# Minibinder variants against Brassica napus BnaA06g12210D

The target is the BnaA06g12210D protein of Brassica napus, or possibly one domain of it.

Target sequence: MDIGFLPNIFTNAIKLRSLDVSRNRLVGKLPKSLINCESMEYLNLKGNKFKDTFPSWLGSLGSLHVLFLESNAFYGPVSSRFWFPSMRVIDISHNNFNGTLPQDYFVNWLQMSTVEGAEFSYQDGKPFNYEDLIEMMYKGVDTEFPRIFLGYKAIDFSGNKFTGRIPKSVGLLKELIHVNFSRNAFTGSIPSSFANLTNLEALDLSHNKLSGNIPRDLAGLSFVSYLDFSHNLLQG

Starting binder sequence: EEEIEFLKKIKFIFVLDKDDEDLDEILEEFLKLLEKELEKELKGDDGDEVEIEIDIEIEIEDDDDDKKKKVKVKINGLRIRKRR

Predicted starting complex, target first:
Amino acid sequence: MDIGFLPNIFTNAIKLRSLDVSRNRLVGKLPKSLINCESMEYLNLKGNKFKDTFPSWLGSLGSLHVLFLESNAFYGPVSSRFWFPSMRVIDISHNNFNGTLPQDYFVNWLQMSTVEGAEFSYQDGKPFNYEDLIEMMYKGVDTEFPRIFLGYKAIDFSGNKFTGRIPKSVGLLKELIHVNFSRNAFTGSIPSSFANLTNLEALDLSHNKLSGNIPRDLAGLSFVSYLDFSHNLLQG
Amino acid sequence: EEEIEFLKKIKFIFVLDKDDEDLDEILEEFLKLLEKELEKELKGDDGDEVEIEIDIEIEIEDDDDDKKKKVKVKINGLRIRKRR
Repeated sequence: MDIGFLPNIFTNAIKLRSLDVSRNRLVGKLPKSLINCESMEYLNLKGNKFKDTFPSWLGSLGSLHVLFLESNAFYGPVSSRFWFPSMRVIDISHNNFNGTLPQDYFVNWLQMSTVEGAEFSYQDGKPFNYEDLIEMMYKGVDTEFPRIFLGYKAIDFSGNKFTGRIPKSVGLLKELIHVNFSRNAFTGSIPSSFANLTNLEALDLSHNKLSGNIPRDLAGLSFVSYLDFSHNLLQG
Repeated sequence: EEEIEFLKKIKFIFVLDKDDEDLDEILEEFLKLLEKELEKELKGDDGDEVEIEIDIEIEIEDDDDDKKKKVKVKINGLRIRKRR
């Protein structure tokens, strides 16, 4: 006998900082009371059977640094404009998201844009400290990061049904270390703005419909040790 | 009598002021809501009464630097018994 839904227990959870329900058999939609978790920094829904649209209302959670939706049944477009000013790590991979991402999609993702951004405005005047594990595909291998550190910033949108062009605004997220857009239906050229990501260590754009040449400016990325552009329509 | 192993990876971390006497109220309300919603889910089809046992681990860490304490609530398991 299984618990079917994540119980609607967050009505007065204003001091909740971290929620991890990963690898359960939860189904259905996210409970609306999660909007009341105004101090929440970490939300891990990985490995469930949630079937809902992208929870854009989580953008009102100004302290949210880590969001894992990986390996669920989320669906629909993610094209509505929402802001995650404090987001450091987001993984929405292996769902059924579709549609396009507007070219300015990442404009207001301040914590990933510069060291001088919102990072100097710590919640309660100190670095957030949670002991929860980050587990992400990194350089082609599932990797555990046993503690979140301030310098690790990553996005993983892989394994969905996204179409259209990769947004050039990704180049605004200069603090990113890991970017994964693989296994979608992205088209067009690889944005040359990836060359702005001077801290980048891993970039996976494989298994898409990307075309054109690989931008030569990417050769200047001195920290990159993993690039995968395979299974596309690229030249050169 | 059925024992079901799920929800055992659920972790909640709360941060409270050092002098905050709300801890008992927060945990009590949280656990009451949890039991209520679980009973609602499980009671359903037959109208059978169910007894729910929730295995909970609570760890409290003081943080003297900012006069806060962290309360980690971990659900280790769920046991369900139906009354005949």

Nothing here was measured: all structures and effects on binding are model predictions.

## 1. F14L + D66P

Binder Phe14, on the second strand, rests against target Lys15 and Leu16, while Asp66, in a binder loop, forms a salt bridge with target Lys126. The variant scores level with the starting design, which remains the baseline. Binder Leu14 keeps only target Leu16, and the proline makes no lasting contact. The lost interactions may be dispensable, or offset by new ones elsewhere.

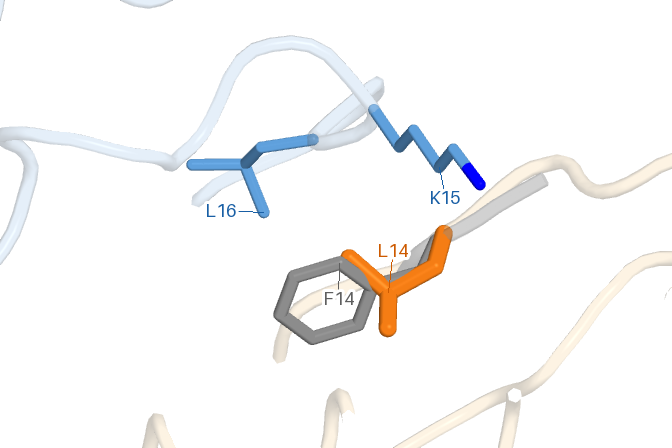
F14L beside target Lys15 and Leu16, with the old side chain gray, the new one orange and target residues blue. These views use one predicted model apiece and draw its polar contacts as dashes; the text counts only contacts that most of the models share.

## 2. F12M

Binder Phe12, also on the second strand, lies against a hydrophobic patch of target Ile9, Phe10, Leu16 and Leu19. The variant is predicted to bind more tightly and becomes the baseline. Binder Met12 retains just the target leucines, while binder Lys9 gains a backbone hydrogen bond to target Asn24. Flexible methionine may fit this patch more easily than a rigid ring, letting the strand settle.

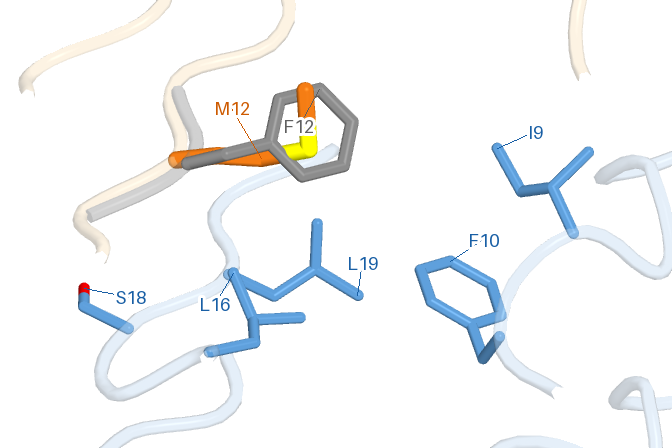
F12M with target Ile9, Phe10, Leu16 and Leu19.

## 3. L16Y + L38R

Binder Leu16, on the second strand, contacts target Lys15, and binder Leu38, on the first helix, grazes target Pro7. The pair is expected to hurt and is dropped. The tyrosine still meets target Lys15, and the arginine lies against target Pro7 and hydrogen-bonds to the backbone of target Phe5. Placing a charge beside these nonpolar residues may cost more than the bond returns, though either mutation could be responsible.

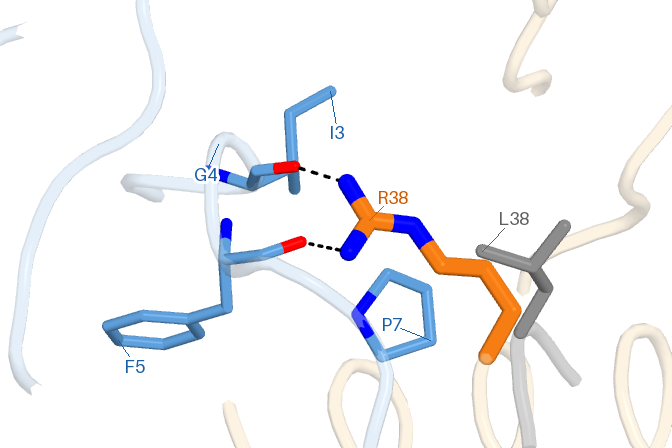
L38R with target Ile3, Gly4, Phe5 and Pro7.

## 4. I10H + I13Q

On the binder's second strand, Ile10 contacts target Val21, and Ile13 rests on target Ser18 while making backbone hydrogen bonds with target Arg17 and Ser18. This variant scores far below the baseline and is discarded. It cannot be placed reliably on the target, so its contacts are unknown. Replacing hydrophobic, strand-favoring isoleucines with polar residues plausibly destabilizes the pairing between binder and target strands.

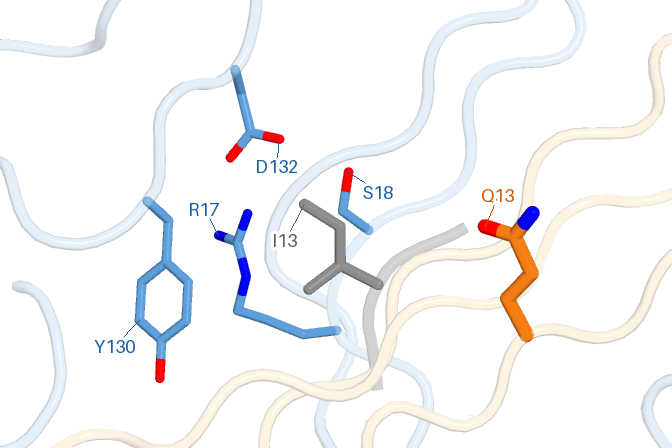
I13Q near target Arg17 and Ser18, with the variant superposed on the baseline's pose.

## 5. I13L

Binder Ile13, paired with target Arg17 and Ser18, now changes alone. Predicted binding is essentially unchanged, and the baseline stands. Leucine preserves the backbone hydrogen bonds and adds side-chain contact with target Arg17. The exact branching of the side chain seems to matter little here.

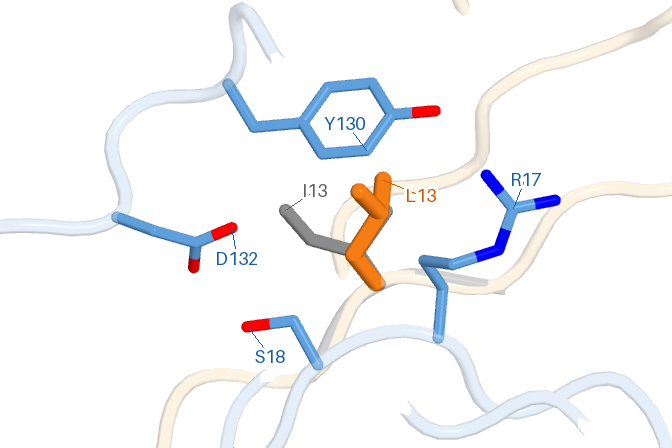
I13L with target Arg17, Ser18, Tyr130 and Asp132.

## 6. I13V + L16N

These mutations shorten binder Ile13, over target Ser18, and put a polar group in place of binder Leu16, against target Lys15. The variant ties with the baseline and is not kept. Valine maintains the isoleucine's contacts, and asparagine adds a hydrogen bond to target Lys15. That bond may do little more than replace one with water.

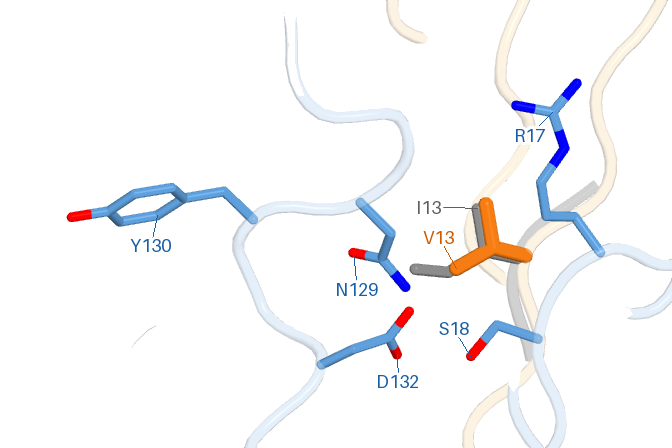
I13V with target Arg17, Ser18, Tyr130 and Asp132.

## 7. L16E + L38F

Binder Leu16 leans on target Lys15, and binder Leu38 only brushes target Pro7. The mutations are expected neither to help nor to hurt, so the baseline is retained. Despite its opposite charge, the glutamate scarcely reaches target Lys15, which pairs with binder Asp20. The phenylalanine settles on target Pro7 as binder Phe6 leaves it, perhaps an even exchange.

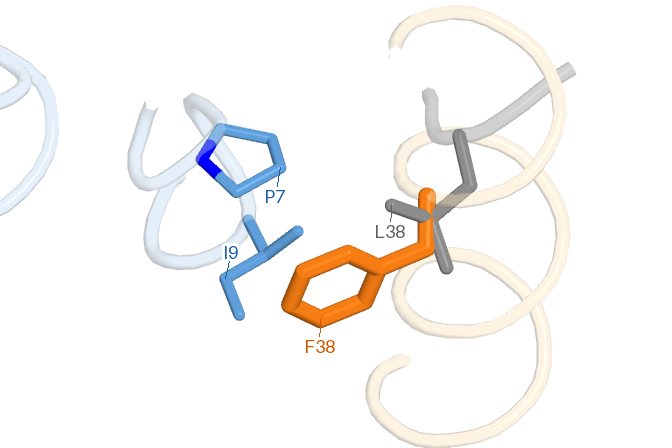
L38F with target Pro7 and Ile9.

## 8. M12F + E37K

Binder Met12, against target Leu16 and Leu19, reverts to phenylalanine, and binder Glu37, on the first helix beside target Ile9, reverses its charge. Weaker binding is predicted, and neither mutation is kept. The binder shifts, bringing its Phe12 against target Leu6, Val21, Asn24 and Leu26, while the lysine still touches target Ile9. The result agrees with the preference for methionine in variant 2, although the charge reversal may contribute.

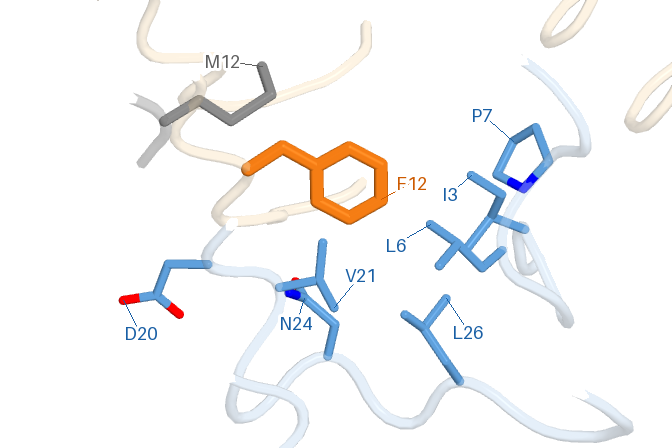
M12F near target Leu6, Val21, Asn24 and Leu26, with the baseline binder superposed on the new pose.

## 9. V15D + F30Y

Binder Val15, on the second strand, forms a backbone hydrogen bond with target Lys15 and lies against target Arg17. Binder Phe30, on the first helix, contacts target Ile9. The variant scores below the baseline and is set aside. The aspartate keeps the backbone bond and gains a salt bridge with target Arg17, while the tyrosine moves to target Ala13. Aspartate's poor fit to strands, or the lost packing on target Ile9, may outweigh the new charge pair.

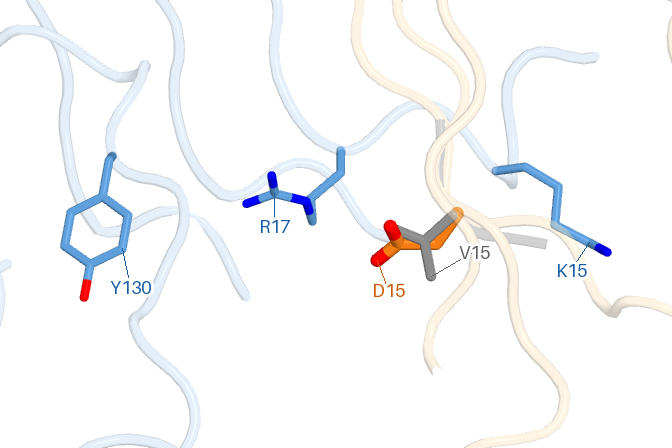
V15D with target Lys15, Arg17 and Tyr130.

## 10. F6L

Binder Phe6, on the first strand, covers target Gly4, Phe5 and Pro7. The variant scores about the same as the baseline, which is kept. Leucine contacts target Asp2 and Ile3 instead, suggesting that this end of the target offers alternative resting places for a hydrophobic side chain.

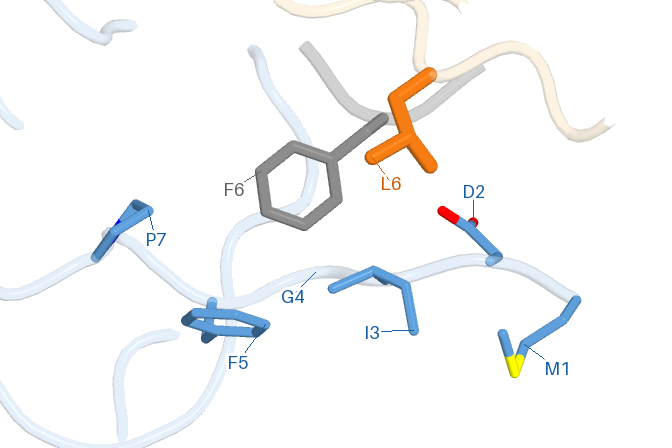
F6L with the target segment from Met1 to Pro7.

## 11. V15D + K70G

Binder Val15, which meets target Lys15 and Arg17, changes here together with binder Lys70, a fourth-strand residue in marginal contact with target Asn129. The variant is predicted to bind much more weakly and is dropped. The binder adopts a different pose, in which the aspartate loses the backbone hydrogen bond to target Lys15 and both new residues only skim the target. Aspartate and glycine each favor strands poorly, which may explain the loss. Both variants containing V15D fall below the baseline, but neither isolates it.

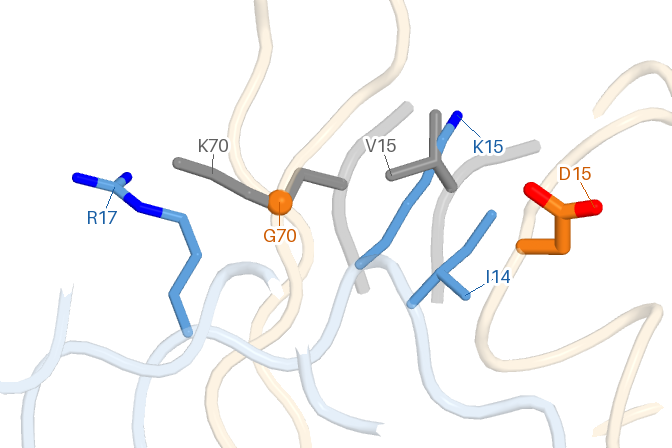
V15D + K70G near target Ile14, Lys15 and Arg17, with the baseline binder superposed on the new pose.

## 12. F14W + L34Y

Binder Phe14 touches target Lys15 and Leu16, and binder Leu34, on the first helix, touches target Ile9. Together the mutations are expected to help, and both join F12M in the baseline. The tryptophan extends its contacts to target Ala13, and the tyrosine spans target Pro7 and Ile9. The larger rings probably cover more nonpolar surface, though their separate contributions are unknown.

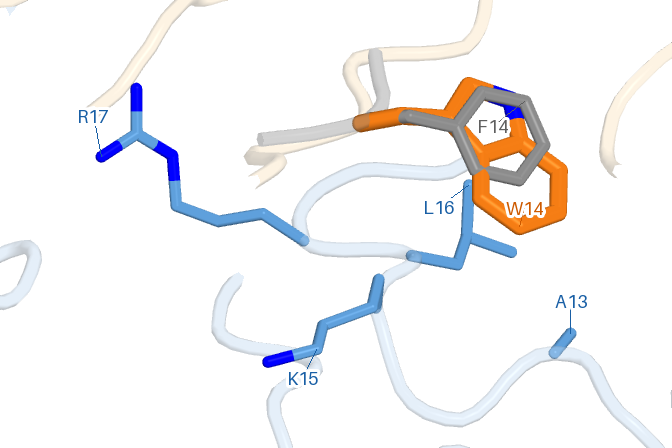
F14W with target Ala13, Lys15, Leu16 and Arg17.

## 13. K8E + K72Q

Binder Lys8, in a loop, hydrogen-bonds to the backbone of target Ile3 and contacts target Asn24. Binder Lys72, on the fourth strand, forms a salt bridge with target Glu131. Predicted binding hardly moves, and the baseline stays. The glutamate retains only target Asn24, and the glutamine has no stable partner. Both lost polar bonds appear to contribute little, perhaps because water competes for them.

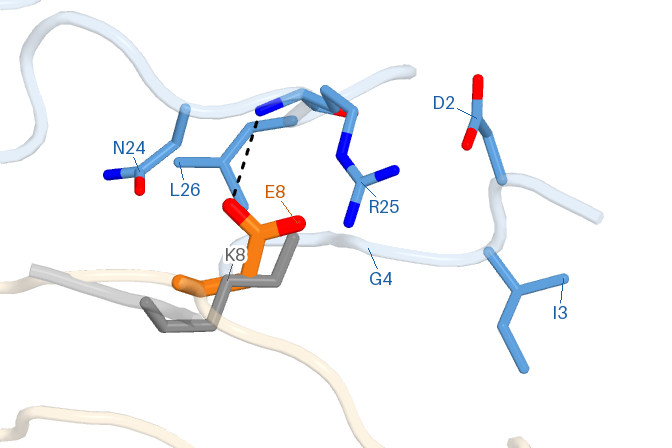
K8E with target Ile3, Gly4 and Asn24.

## 14. K8V + L16F

Hydrophobic side chains replace binder Lys8, which meets target Ile3 and Asn24, and binder Leu16, which meets target Lys15. The variant scores above the baseline and replaces it. The valine makes only faint contact with target Asn24, and the phenylalanine rests on target Lys15, whose salt bridge passes from binder Glu21 to binder Asp20. A ring can pack well along a lysine, but tyrosine here was part of a lower-scoring pair in variant 3. The contacts do not clearly explain the gain.

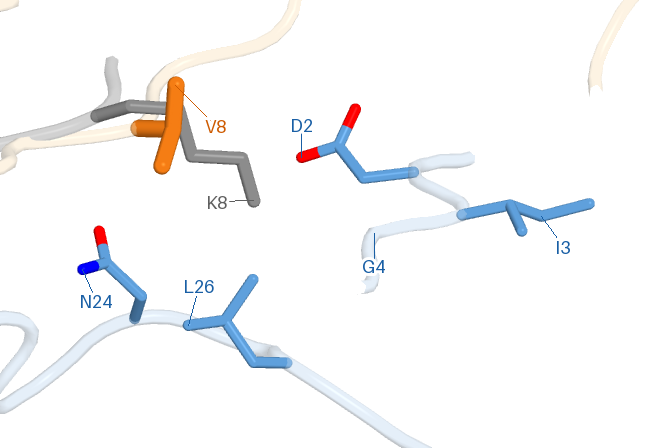
K8V with target Ile3, Gly4, Asn24 and Leu26.

## 15. D66S

Binder Asp66 forms a salt bridge from its loop to target Lys126. The variant scores on a par with the baseline and is not adopted. Serine makes no persistent target contact, so this bridge appears dispensable, consistent with variant 1.

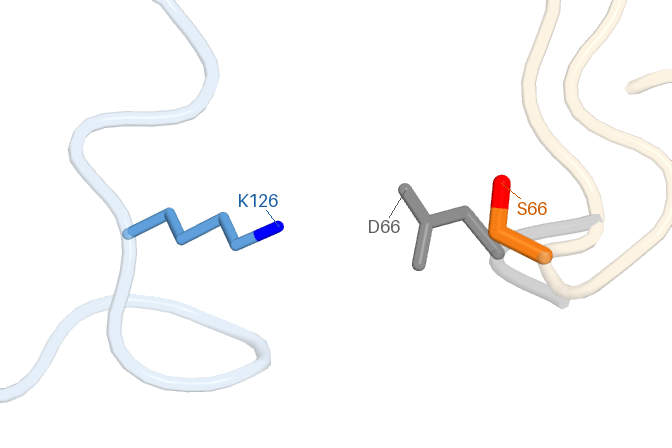
D66S with target Lys126.

## Final design and target preferences

The best design is variant 14, which carries K8V + F12M + F14W + L16F + L34Y. It scores far above the starting design, and its interface is predicted with confidence.

Final binder sequence: EEEIEFLVKIKMIWVFDKDDEDLDEILEEFLKLYEKELEKELKGDDGDEVEIEIDIEIEIEDDDDDKKKKVKVKINGLRIRKRR

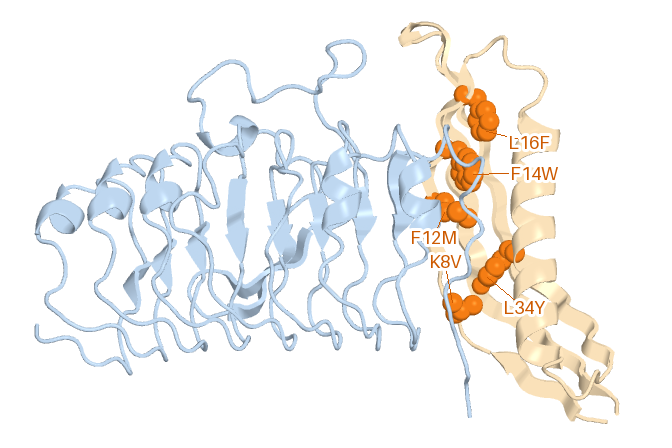
The final complex, with the target pale blue, the binder pale orange and side chains that differ from the start as orange spheres.

The predictions favor a binder strand that pairs with the target from Lys15 to Asp20, through the backbones of binder Lys11, Ile13 and Val15. Its side chains are best kept largely hydrophobic and suited to a strand. Binder position 12 prefers methionine to phenylalanine against target Leu16 and Leu19, and position 13 accepts isoleucine, leucine or valine. Binder Ile10, against target Val21, and binder Val15, against target Arg17, are safest left in place.

The favored design also covers nonpolar target surface with aromatic rings: binder Trp14 on target Ala13, Lys15 and Leu16, and binder Phe30 and Tyr34 around target Pro7, Ile9 and Phe10. Binder Trp14 and Tyr34 are supported only as a pair, as are binder Val8 and Phe16. Binder position 16 also tolerates polar residues, and the salt bridges to target Lys126 and Glu131 appear optional.

The predictions argue most strongly against polar replacements at binder positions 10 and 13 together, and against aspartate at position 15, especially with glycine at 70. Arginine at binder position 38 and lysine at 37 are also suspect, though each appears only alongside another mutation. Overall, intact strand pairing and well-fitted hydrophobic packing are favored over added hydrogen bonds or charge pairs.